# Reshaping a minibinder for a glyoxylase I family protein

The surface this binder covers is a stretch of β-sheet, rich in nonpolar side chains and bordered by loops and a helix near the end of the chain. It belongs to a glyoxylase I family protein from Mycobacteriaceae, and the binder is a helical design of 93 residues. All structures and binding outcomes here are computed, and none has been measured.

Target sequence: MSEFRAGAVRYLVTDLERSVDFYTGIGFLLVQQRGPVAILTNAALTLWLSGPGSSGSRPLPDGRSQRPGGSNRLVLEVSEIESRIAELERRGVPFRNTLEVGPGGKQVQVEDPDGNPIELFEPASGGGFHAASAGGQAPRSSRAVDTAISE

Starting binder: SPSLAERIIEAAKRLAEQPRLRPLGQKLEKLARFMRDASTAASAYWALEVAIALLEANEGEMSEEDVRRLKRNMEKAKRRLQAALDREIEAMI

Computed backbone of the complex, before any changes:
């Protein structure tokens, strides 16, 4: 069993309520919110939002501030990506690029309210993150979940 | 003894033995297996919340005993997942 287990992606945000509204508006479930932090999930993908005053937003020991943004991003699989783009455009969501089409599928990048990137990805037929999940399941090594729900 | 997730899986399987309720039972079983196998408490909580909503939308078509049994186990699982999530979120603060 690996001692490194899947956990979460952390995004830094400047206004937690605004960001929770954004992510729930694109299909995340708010799991828990307390003070400057929130936990959201979309099935197997867990997102930690860390606002001002949270431990996750502290300056690094060398004094560097930690900031939202950058190029590393969540990738969300979508269907009918053109319709998703039209809906997000109507909601005023910023786009980093225009729809890109290649042999693996279609993709576009948007931003959350703090400029954190999110890629929308529509796989080519038969591909994508969930192609095997038509009868498949998550990895079977989660001990934390078993402990929480068994006793 | 079986975990709460396994109890919910078994109840969903029993529900699926009734032809009229088979689609509901199969959906509940899939969600309960996802919850059991989830790598994080948050993903398990997601599956449980979806399952609770599905049960509530369909409880008028079920026997009172089946509803009560499923709800009891789902609410117990929810409380335990909430407790685990409370511990995790304290580490983020």
């Amino acid at each position: 069993m690996s001692e490194f287990r899947a956990g979460a992606v952390r995004y830094l945000v400047t206004d937690l309520e605004r960001s929770v509204d954004f992510y729930t508006g694109i299909g995340f479930l708010l799991v828990q919110q307390r003070g400057p932090v929130a936990i959201l999930t979309n099935a197997a993908l867990t997102l930690w939002l860390s606002g001002p005053g949270s431990s996750g937003s502290r300056p690094l020991p060398d004094g560097r501030s930690q900031r939202p943004g950058g190029s590393n991003r969540l990738v969300l699989e979508v269907s009918e990506i053109e319709s998703r783009i039209a809906e997000l455009e109507r909601r005023g969501v910023p786009f980093r690029n225009t729809l890109e089409v290649g042999p693996g599928g279609k993709q576009v990048q948007v931003e959350d309210p703090d400029g954190n990137p999110i890629e929308l990805f529509e796989p080519a037929s038969g591909g994508g993150f969930h192609a095997a999940s038509a009868g498949g399941q998550a990895p079977r090594s989660s001990r934390a979940v078993d402990t929480a729900i068994s006793e | 003894s079986p975990s709460l997730a396994e109890r919910i899986i078994e109840a969903a399987k029993r529900l699926a033995e009734q032809p009229r309720l088979r689609p509901l039972g199969q959906k509940l079983e899939k969600l309960a297996r996802f919850m059991r196998d989830a790598s994080t408490a948050a993903s398990a909580y997601w599956a449980l919340e979806v399952a609770i909503a599905l049960l509530e939308a369909n409880e008028g078509e079920m026997s009172e005993e089946d509803v009560r049994r499923l709800k009891r186990n789902m609410e117990k699982a929810k409380r335990r997942l909430q407790a685990a999530l409370d511990r995790e979120i304290e580490a983020m603060i």

Each candidate makes replacements in the current lead, which at first is the starting binder.

## D86E, I89L and I93K

Binder D86 bonds to target Q32 and R34, while I89 nestles among target Q32, Q33, R34, V37 and I39. The binder's last residue, I93, rests on target R34 and pairs backbones with S55. How does this candidate bind compared with the current lead?

It is predicted to bind far more weakly. The binder shifts, and although E86 keeps the polar bonds, L89 reaches only target Q32 and I39, and K93 leaves R34. Poorer packing is a plausible cause.

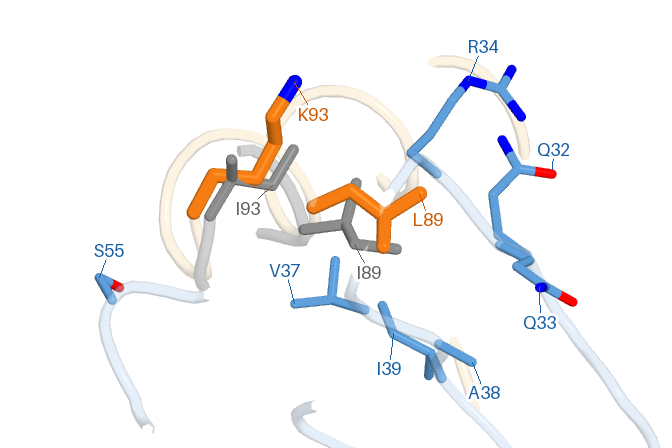
I89L and I93K, with old side chains gray and new ones orange, beside target Q32, R34, V37, I39 and S55 in blue. The close-ups each come from a single predicted structure, whose polar contacts are dashed; only those that persist from model to model count as bonds in the text.

## F34V, Y45L and L85E

Binder F34, in helix 2, covers target A43 and A44. Y45, in helix 3, lies on target L29 and V31, and L85, in helix 4, also meets V31. Do these replacements weaken or strengthen the grip?

They greatly weaken the predicted grip, and no reliable bound arrangement emerges. Burying a glutamate against valine may be costly, though two aromatic rings also disappear.

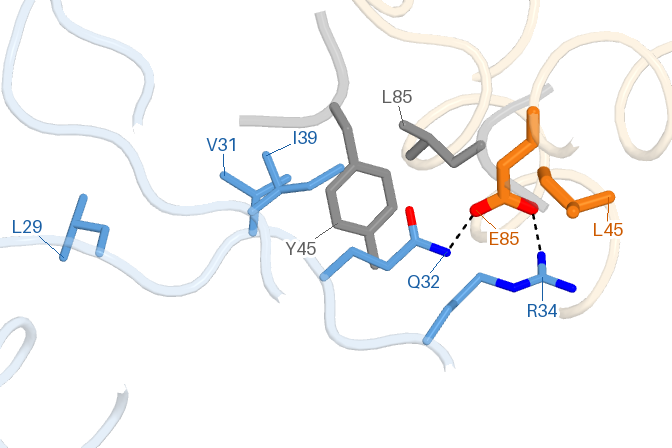
L85E and Y45L with target L29, V31, Q32, R34 and I39.

## A42Y, S43V and I93N

In binder helix 3, A42 fits against target V31 and T46, and S43 hydrogen-bonds to the backbone of target A43. I93 rests on target R34. Do the replacements help, hurt or make no difference?

They hurt predicted binding badly, leaving the binder's placement uncertain. Tyrosine may crowd the space alanine fills, and valine lacks serine's hydroxyl.

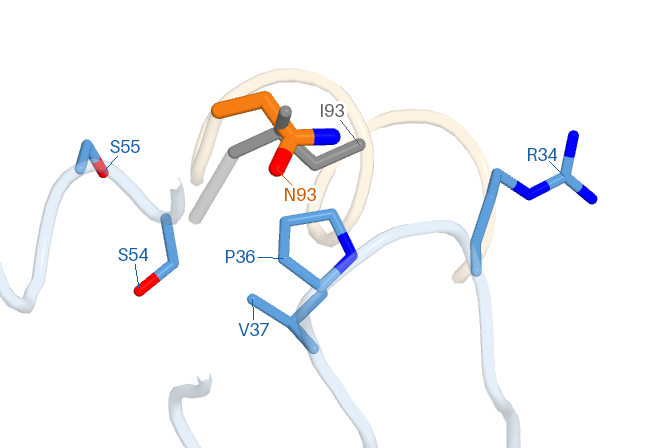
I93N with target R34, P36, V37, S54 and S55.

## W46F, D86S and I93A

Binder W46, in helix 3, spans target L29, T41 and A43. D86 forms a salt bridge with target R34, which I93 also touches. How does affinity change?

Predicted affinity falls. F46 keeps tryptophan's partners and S86 still bonds to target Q32, but the salt bridge goes and A93 only grazes target S54 and S55. A looser hold on target R34 may outweigh gains elsewhere.

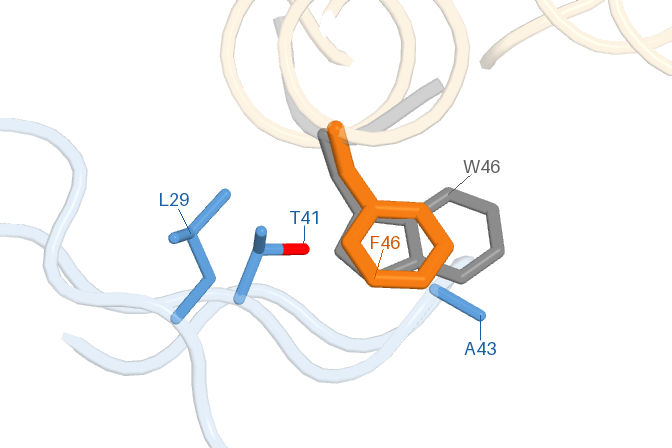
W46F with target L29, T41 and A43.

## R80E and L85H

In binder helix 4, R80 bonds to the backbone of target S150 and leans on E151, while L85 meets target V31. What is the impact on binding strength?

Computed strength drops sharply. The binder moves, E80 finds no lasting partner, and binder A42 leaves target V31, although H85 still touches it. Histidine may be too polar here, and target E151 may repel the glutamate.

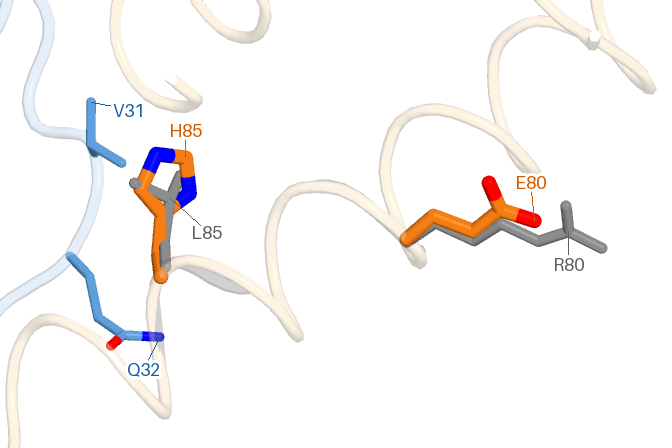
L85H and R80E with target V31 and Q32, the old binder overlaid on the new pose.

## F34D, R80E and D86F

Binder F34 covers target A43 and A44, R80 reaches target S150 and E151, and D86 bonds to target Q32 and R34. Does this candidate bind more tightly than the current lead?

It is modelled as binding more weakly. In a shifted complex, D34 and E80 lack steady partners, and F86 keeps just a backbone bond to target Q32. New contacts from binder S43 apparently cannot offset these losses.

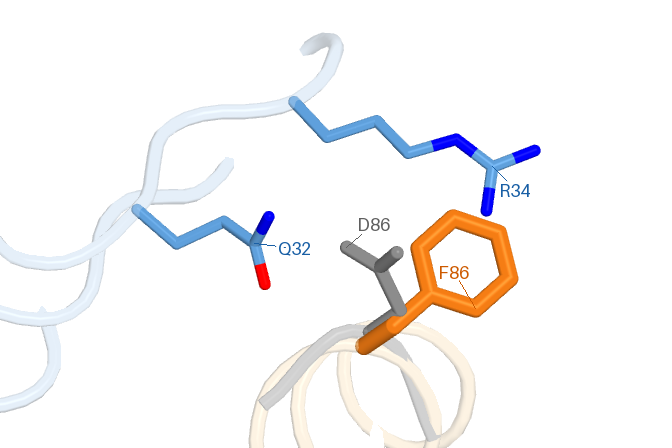
D86F with target Q32 and R34.

## Y45D, R80G and L81Y

Binder Y45 lies across target L29 and V31, while R80 and L81 hold the target's end, at S150 and I149 respectively. Does the grip tighten or loosen?

It is expected to loosen. The binder shifts, D45 only brushes target V31, and neither G80 nor Y81 holds on. Aspartate probably suits this nonpolar patch poorly, and glycine can destabilize a helix.

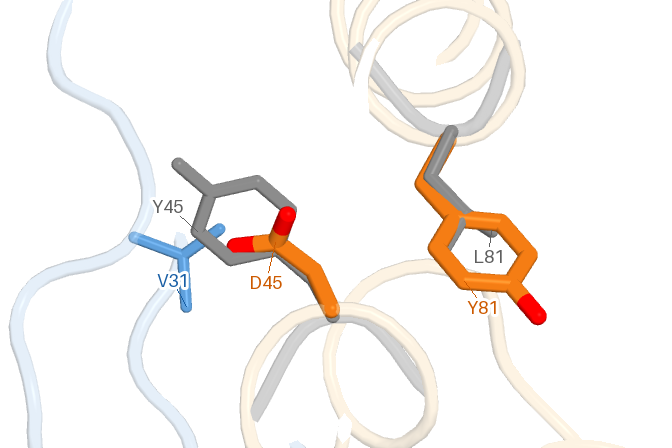
Y45D and L81Y with target V31, the old binder overlaid on the new pose.

## S43N, Q82F and I93F

Binder S43 bonds to the backbone of target A43, Q82 in helix 4 skims target Q32, and I93 rests on target R34. Is this combination helpful, harmful or neutral?

It is very harmful in the prediction, which yields no dependable complex. All three side chains grow, so crowding is possible, but no single replacement can be blamed.

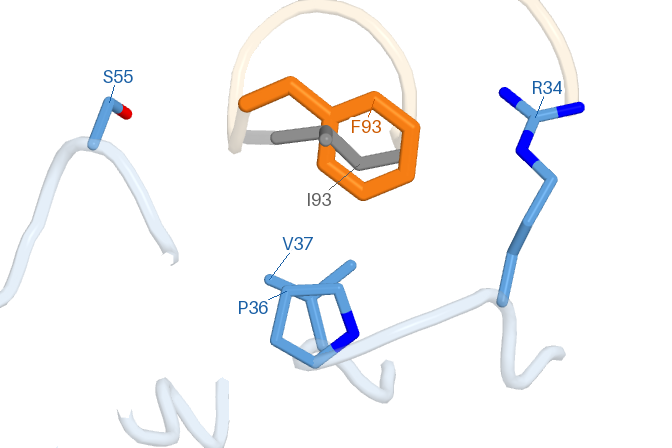
I93F with target R34, P36, V37 and S55.

## R80N, L85K and I93R

Binder R80, L85 and I93 touch target E151, V31 and R34, respectively. What happens to affinity?

Predicted affinity falls steeply, with no convincing placement on the target. Lysine would bring a charge against target V31, and arginine would face a like charge at target R34. Either could contribute.

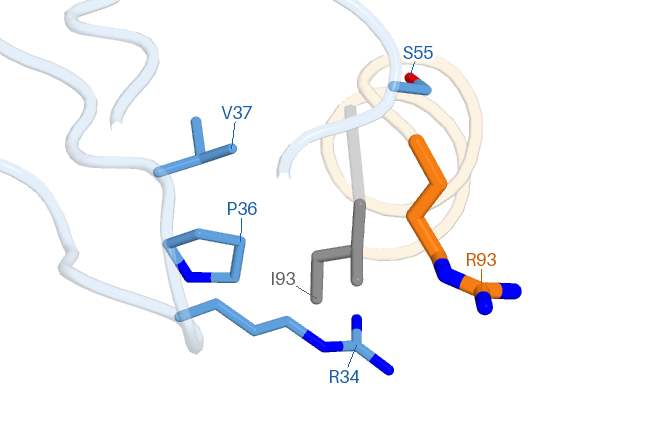
I93R with target R34, P36, V37 and S55.

## A5L, L81I and L85E

Binder A5, in helix 1, grazes target I149, L81 presses against it, and L85 meets target V31. How does binding strength respond?

Computed strength decreases greatly, and the bound arrangement is unresolved. Both candidates carrying L85E fare this way, suggesting that charge is unwelcome there, although the replacement is never tested alone.

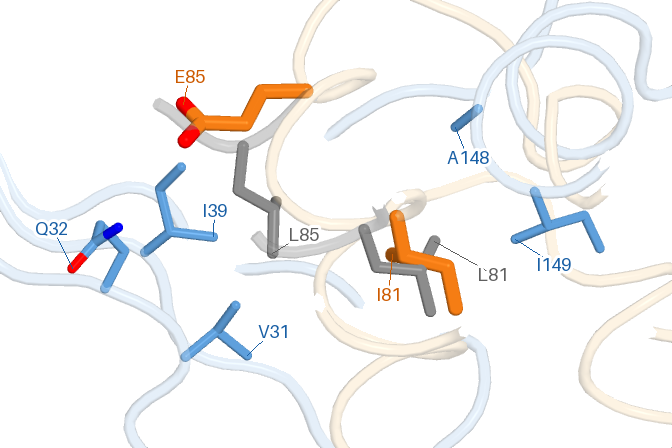
L85E and L81I with target V31, Q32, I39, A148 and I149, the candidate overlaid on the earlier design's pose.

## A57R and L85I

Binder A57, in helix 3, has no lasting target contact, and L85 sits on target V31. How does this candidate compare with the current lead?

It is predicted to bind more tightly and becomes the current lead, carrying both replacements forward. I85 keeps target V31 and adds Q32, while R57 has no steady partner. Isoleucine's branching may fit the strand better, though an indirect benefit from arginine remains possible.

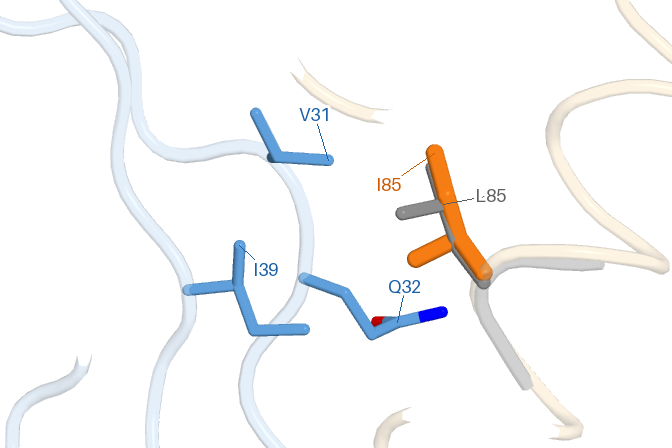
L85I with target V31, Q32 and I39.

## L28F, E49V and R80K

Binder L28, in helix 2, makes no steady target contact, and E49, in helix 3, leans on target L29. R80 now touches target A148, bonds to S150 and forms a salt bridge with E151. Is the grip weakened or strengthened?

The modelled grip strengthens, and all three replacements join the current lead. The binder shifts, V49 stays on target L29, and neither F28 nor K80 has a lasting target partner. Valine plausibly suits leucine better than glutamate does, and the contacts of R80 appear dispensable here.

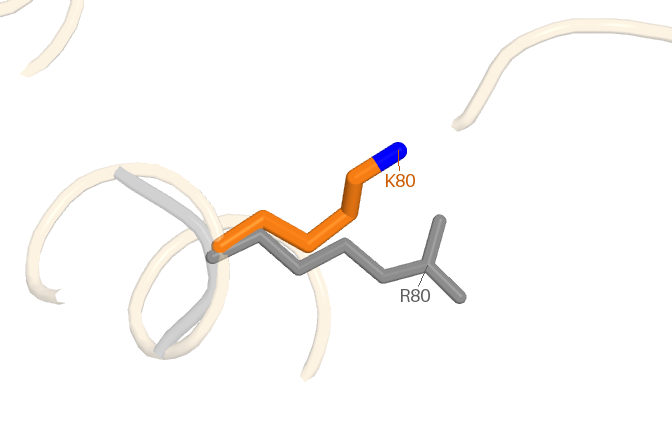
R80K, the old binder overlaid on the new pose, with no target residue close enough to draw.

## F34R and W46F

Binder F34 covers target A43 and A44, and W46 spans target L29, T41 and A43. Does replacing these aromatics help or hurt?

It hurts predicted binding. R34 merely brushes target E151, and although F46 keeps its partners, binder Y45 and V49 leave target L29. Y45 loses that contact in both W46F candidates, hinting that the larger ring supports neighboring packing.

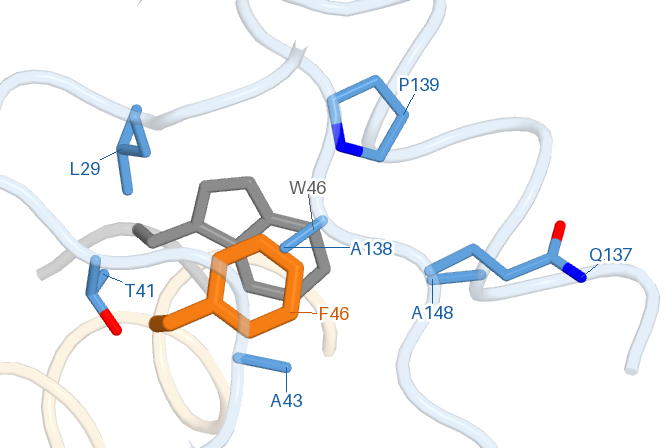
W46F with target residues including L29, T41 and A43.

## V49L and E88L

Binder V49 touches target L29. E88, in helix 4, now lies against target I39 and W48 and hydrogen-bonds to the latter. Which way does affinity move?

Predicted affinity moves far down, and no trustworthy complex forms. Leucine cannot accept a hydrogen bond from tryptophan, and extra bulk at binder position 49 may also interfere.

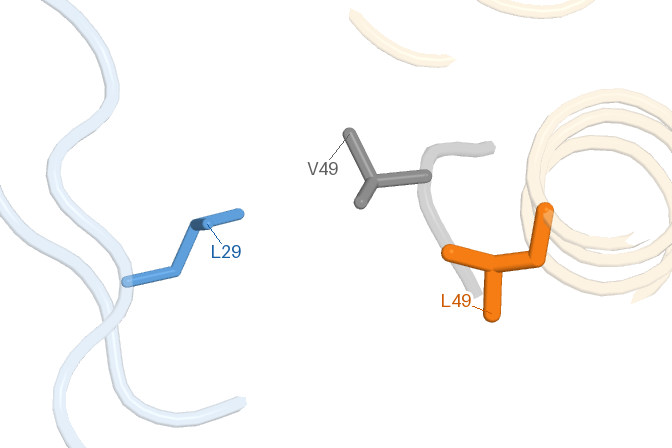
V49L with target L29, the candidate overlaid on the earlier design's pose.

## T40Q, E90K and I93T

Binder T40, in a loop, touches target G7 and bonds to T46. E90, in helix 4, forms a salt bridge with target R34, where I93 also rests. What is the effect on binding strength?

Expected strength decreases sharply, with the binder's position left in doubt. Reversing the charge beside target R34 is a likely contributor.

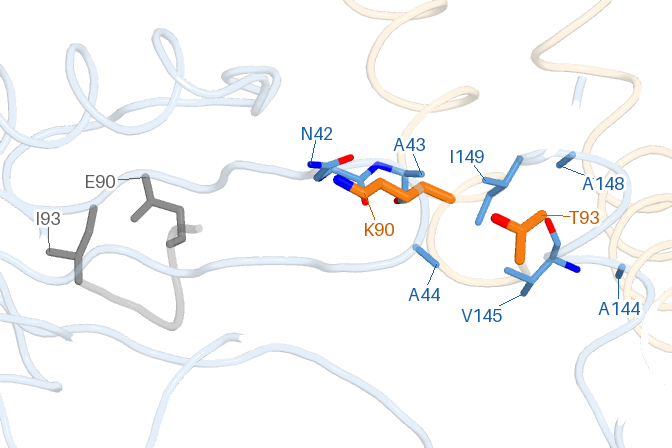
I93T and E90K, the candidate overlaid on the earlier design's pose, with target residues including A43, A44, V145 and I149.

## F34N, S43D and V49S

Binder F34 covers target A43 and A44, S43 now bonds to their backbones and to target T46, and V49 touches target L29. How does this candidate bind relative to the current lead?

It is predicted to bind much more weakly. The binder shifts, N34 disengages and S49 scarcely reaches target L29. D43 bonds to target T41 and T46 but loses the backbone bonds. Giving up those bonds and the nonpolar packing probably costs more than is gained.

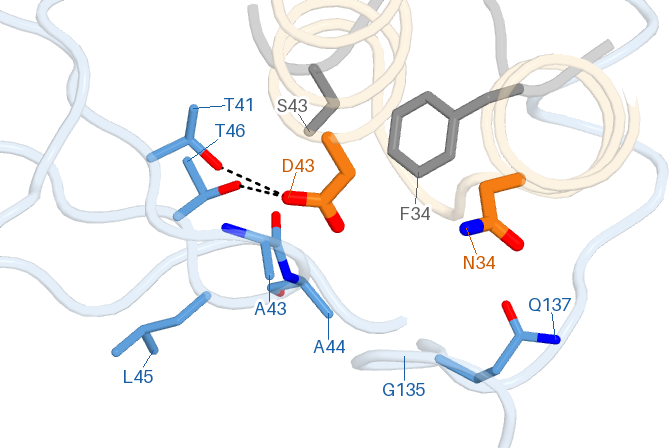
S43D and F34N with target residues including T41, A43, A44 and T46.

## L70F, A91S and I93L

In binder helix 4, L70 has no steady target contact and A91 skims target S55. I93 rests on target R34 and pairs backbones with S55. Does the grip grow weaker or stronger?

The predicted grip grows stronger, and all three replacements are kept. L93 preserves those contacts and adds target P36 and V37. S91 only grazes target W48 and S55, and F70 has no lasting target partner, so leucine's fit is the likeliest explanation, though it is not isolated.

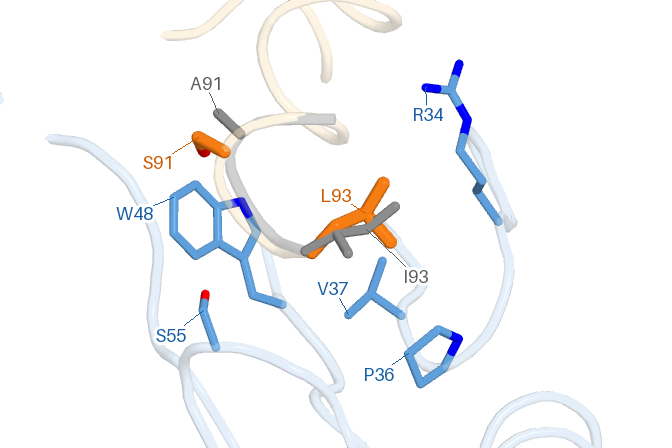
I93L and A91S with target R34, P36, V37, W48 and S55.

## The design with L28F, E49V, A57R, L70F, R80K, L85I, A91S and I93L

This last candidate is the best overall, with a confidently modelled interface and far better predicted binding than the start.

Final binder: SPSLAERIIEAAKRLAEQPRLRPLGQKFEKLARFMRDASTAASAYWALVVAIALLERNEGEMSEEDVRRFKRNMEKAKRKLQAAIDREIESML

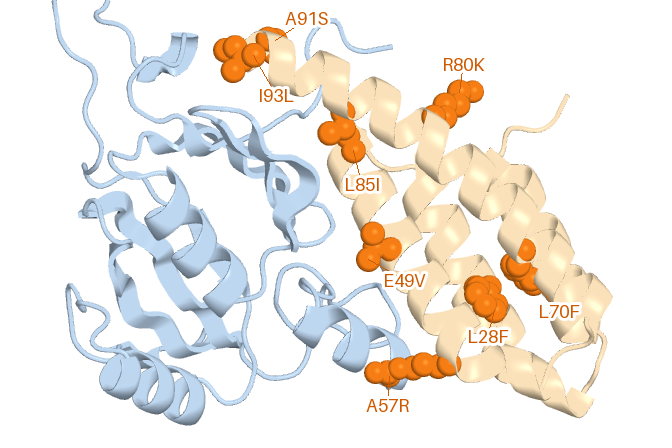
The final complex, with the target pale blue, the binder pale orange and side chains that differ from the start as orange spheres.

The predictions favor closely fitted nonpolar side chains along the target's sheet. Binder I85, I89, M92 and L93 cover the region around target V31, V37, I39 and W48. Binder A42, Y45, W46 and V49 cover target L29, V31 and T41, with aromatic F34 on the adjoining loop. Binder V50, L54 and now R57 rest against the target helix bearing V145, A148 and I149.

Polar residues are favored where they have specific partners: acidic D86 and E90 for target R34, E88 for target W48, and the small hydroxyl-bearing T40 and S43 for target T46 and the nearby backbone. The binder's tail also bonds through its backbone to target S55.

Because every candidate combines replacements, the warnings are inferences. The predictions favor avoiding charged or polar residues at binder positions 34, 85 and 93, larger side chains at 42 and 43, and positive charge facing target R34. Shape appears to matter as well, since the favored design has valine at 49, isoleucine at 85 and 89, and leucine at 93, while candidates with close chemical relatives at those positions fare worse.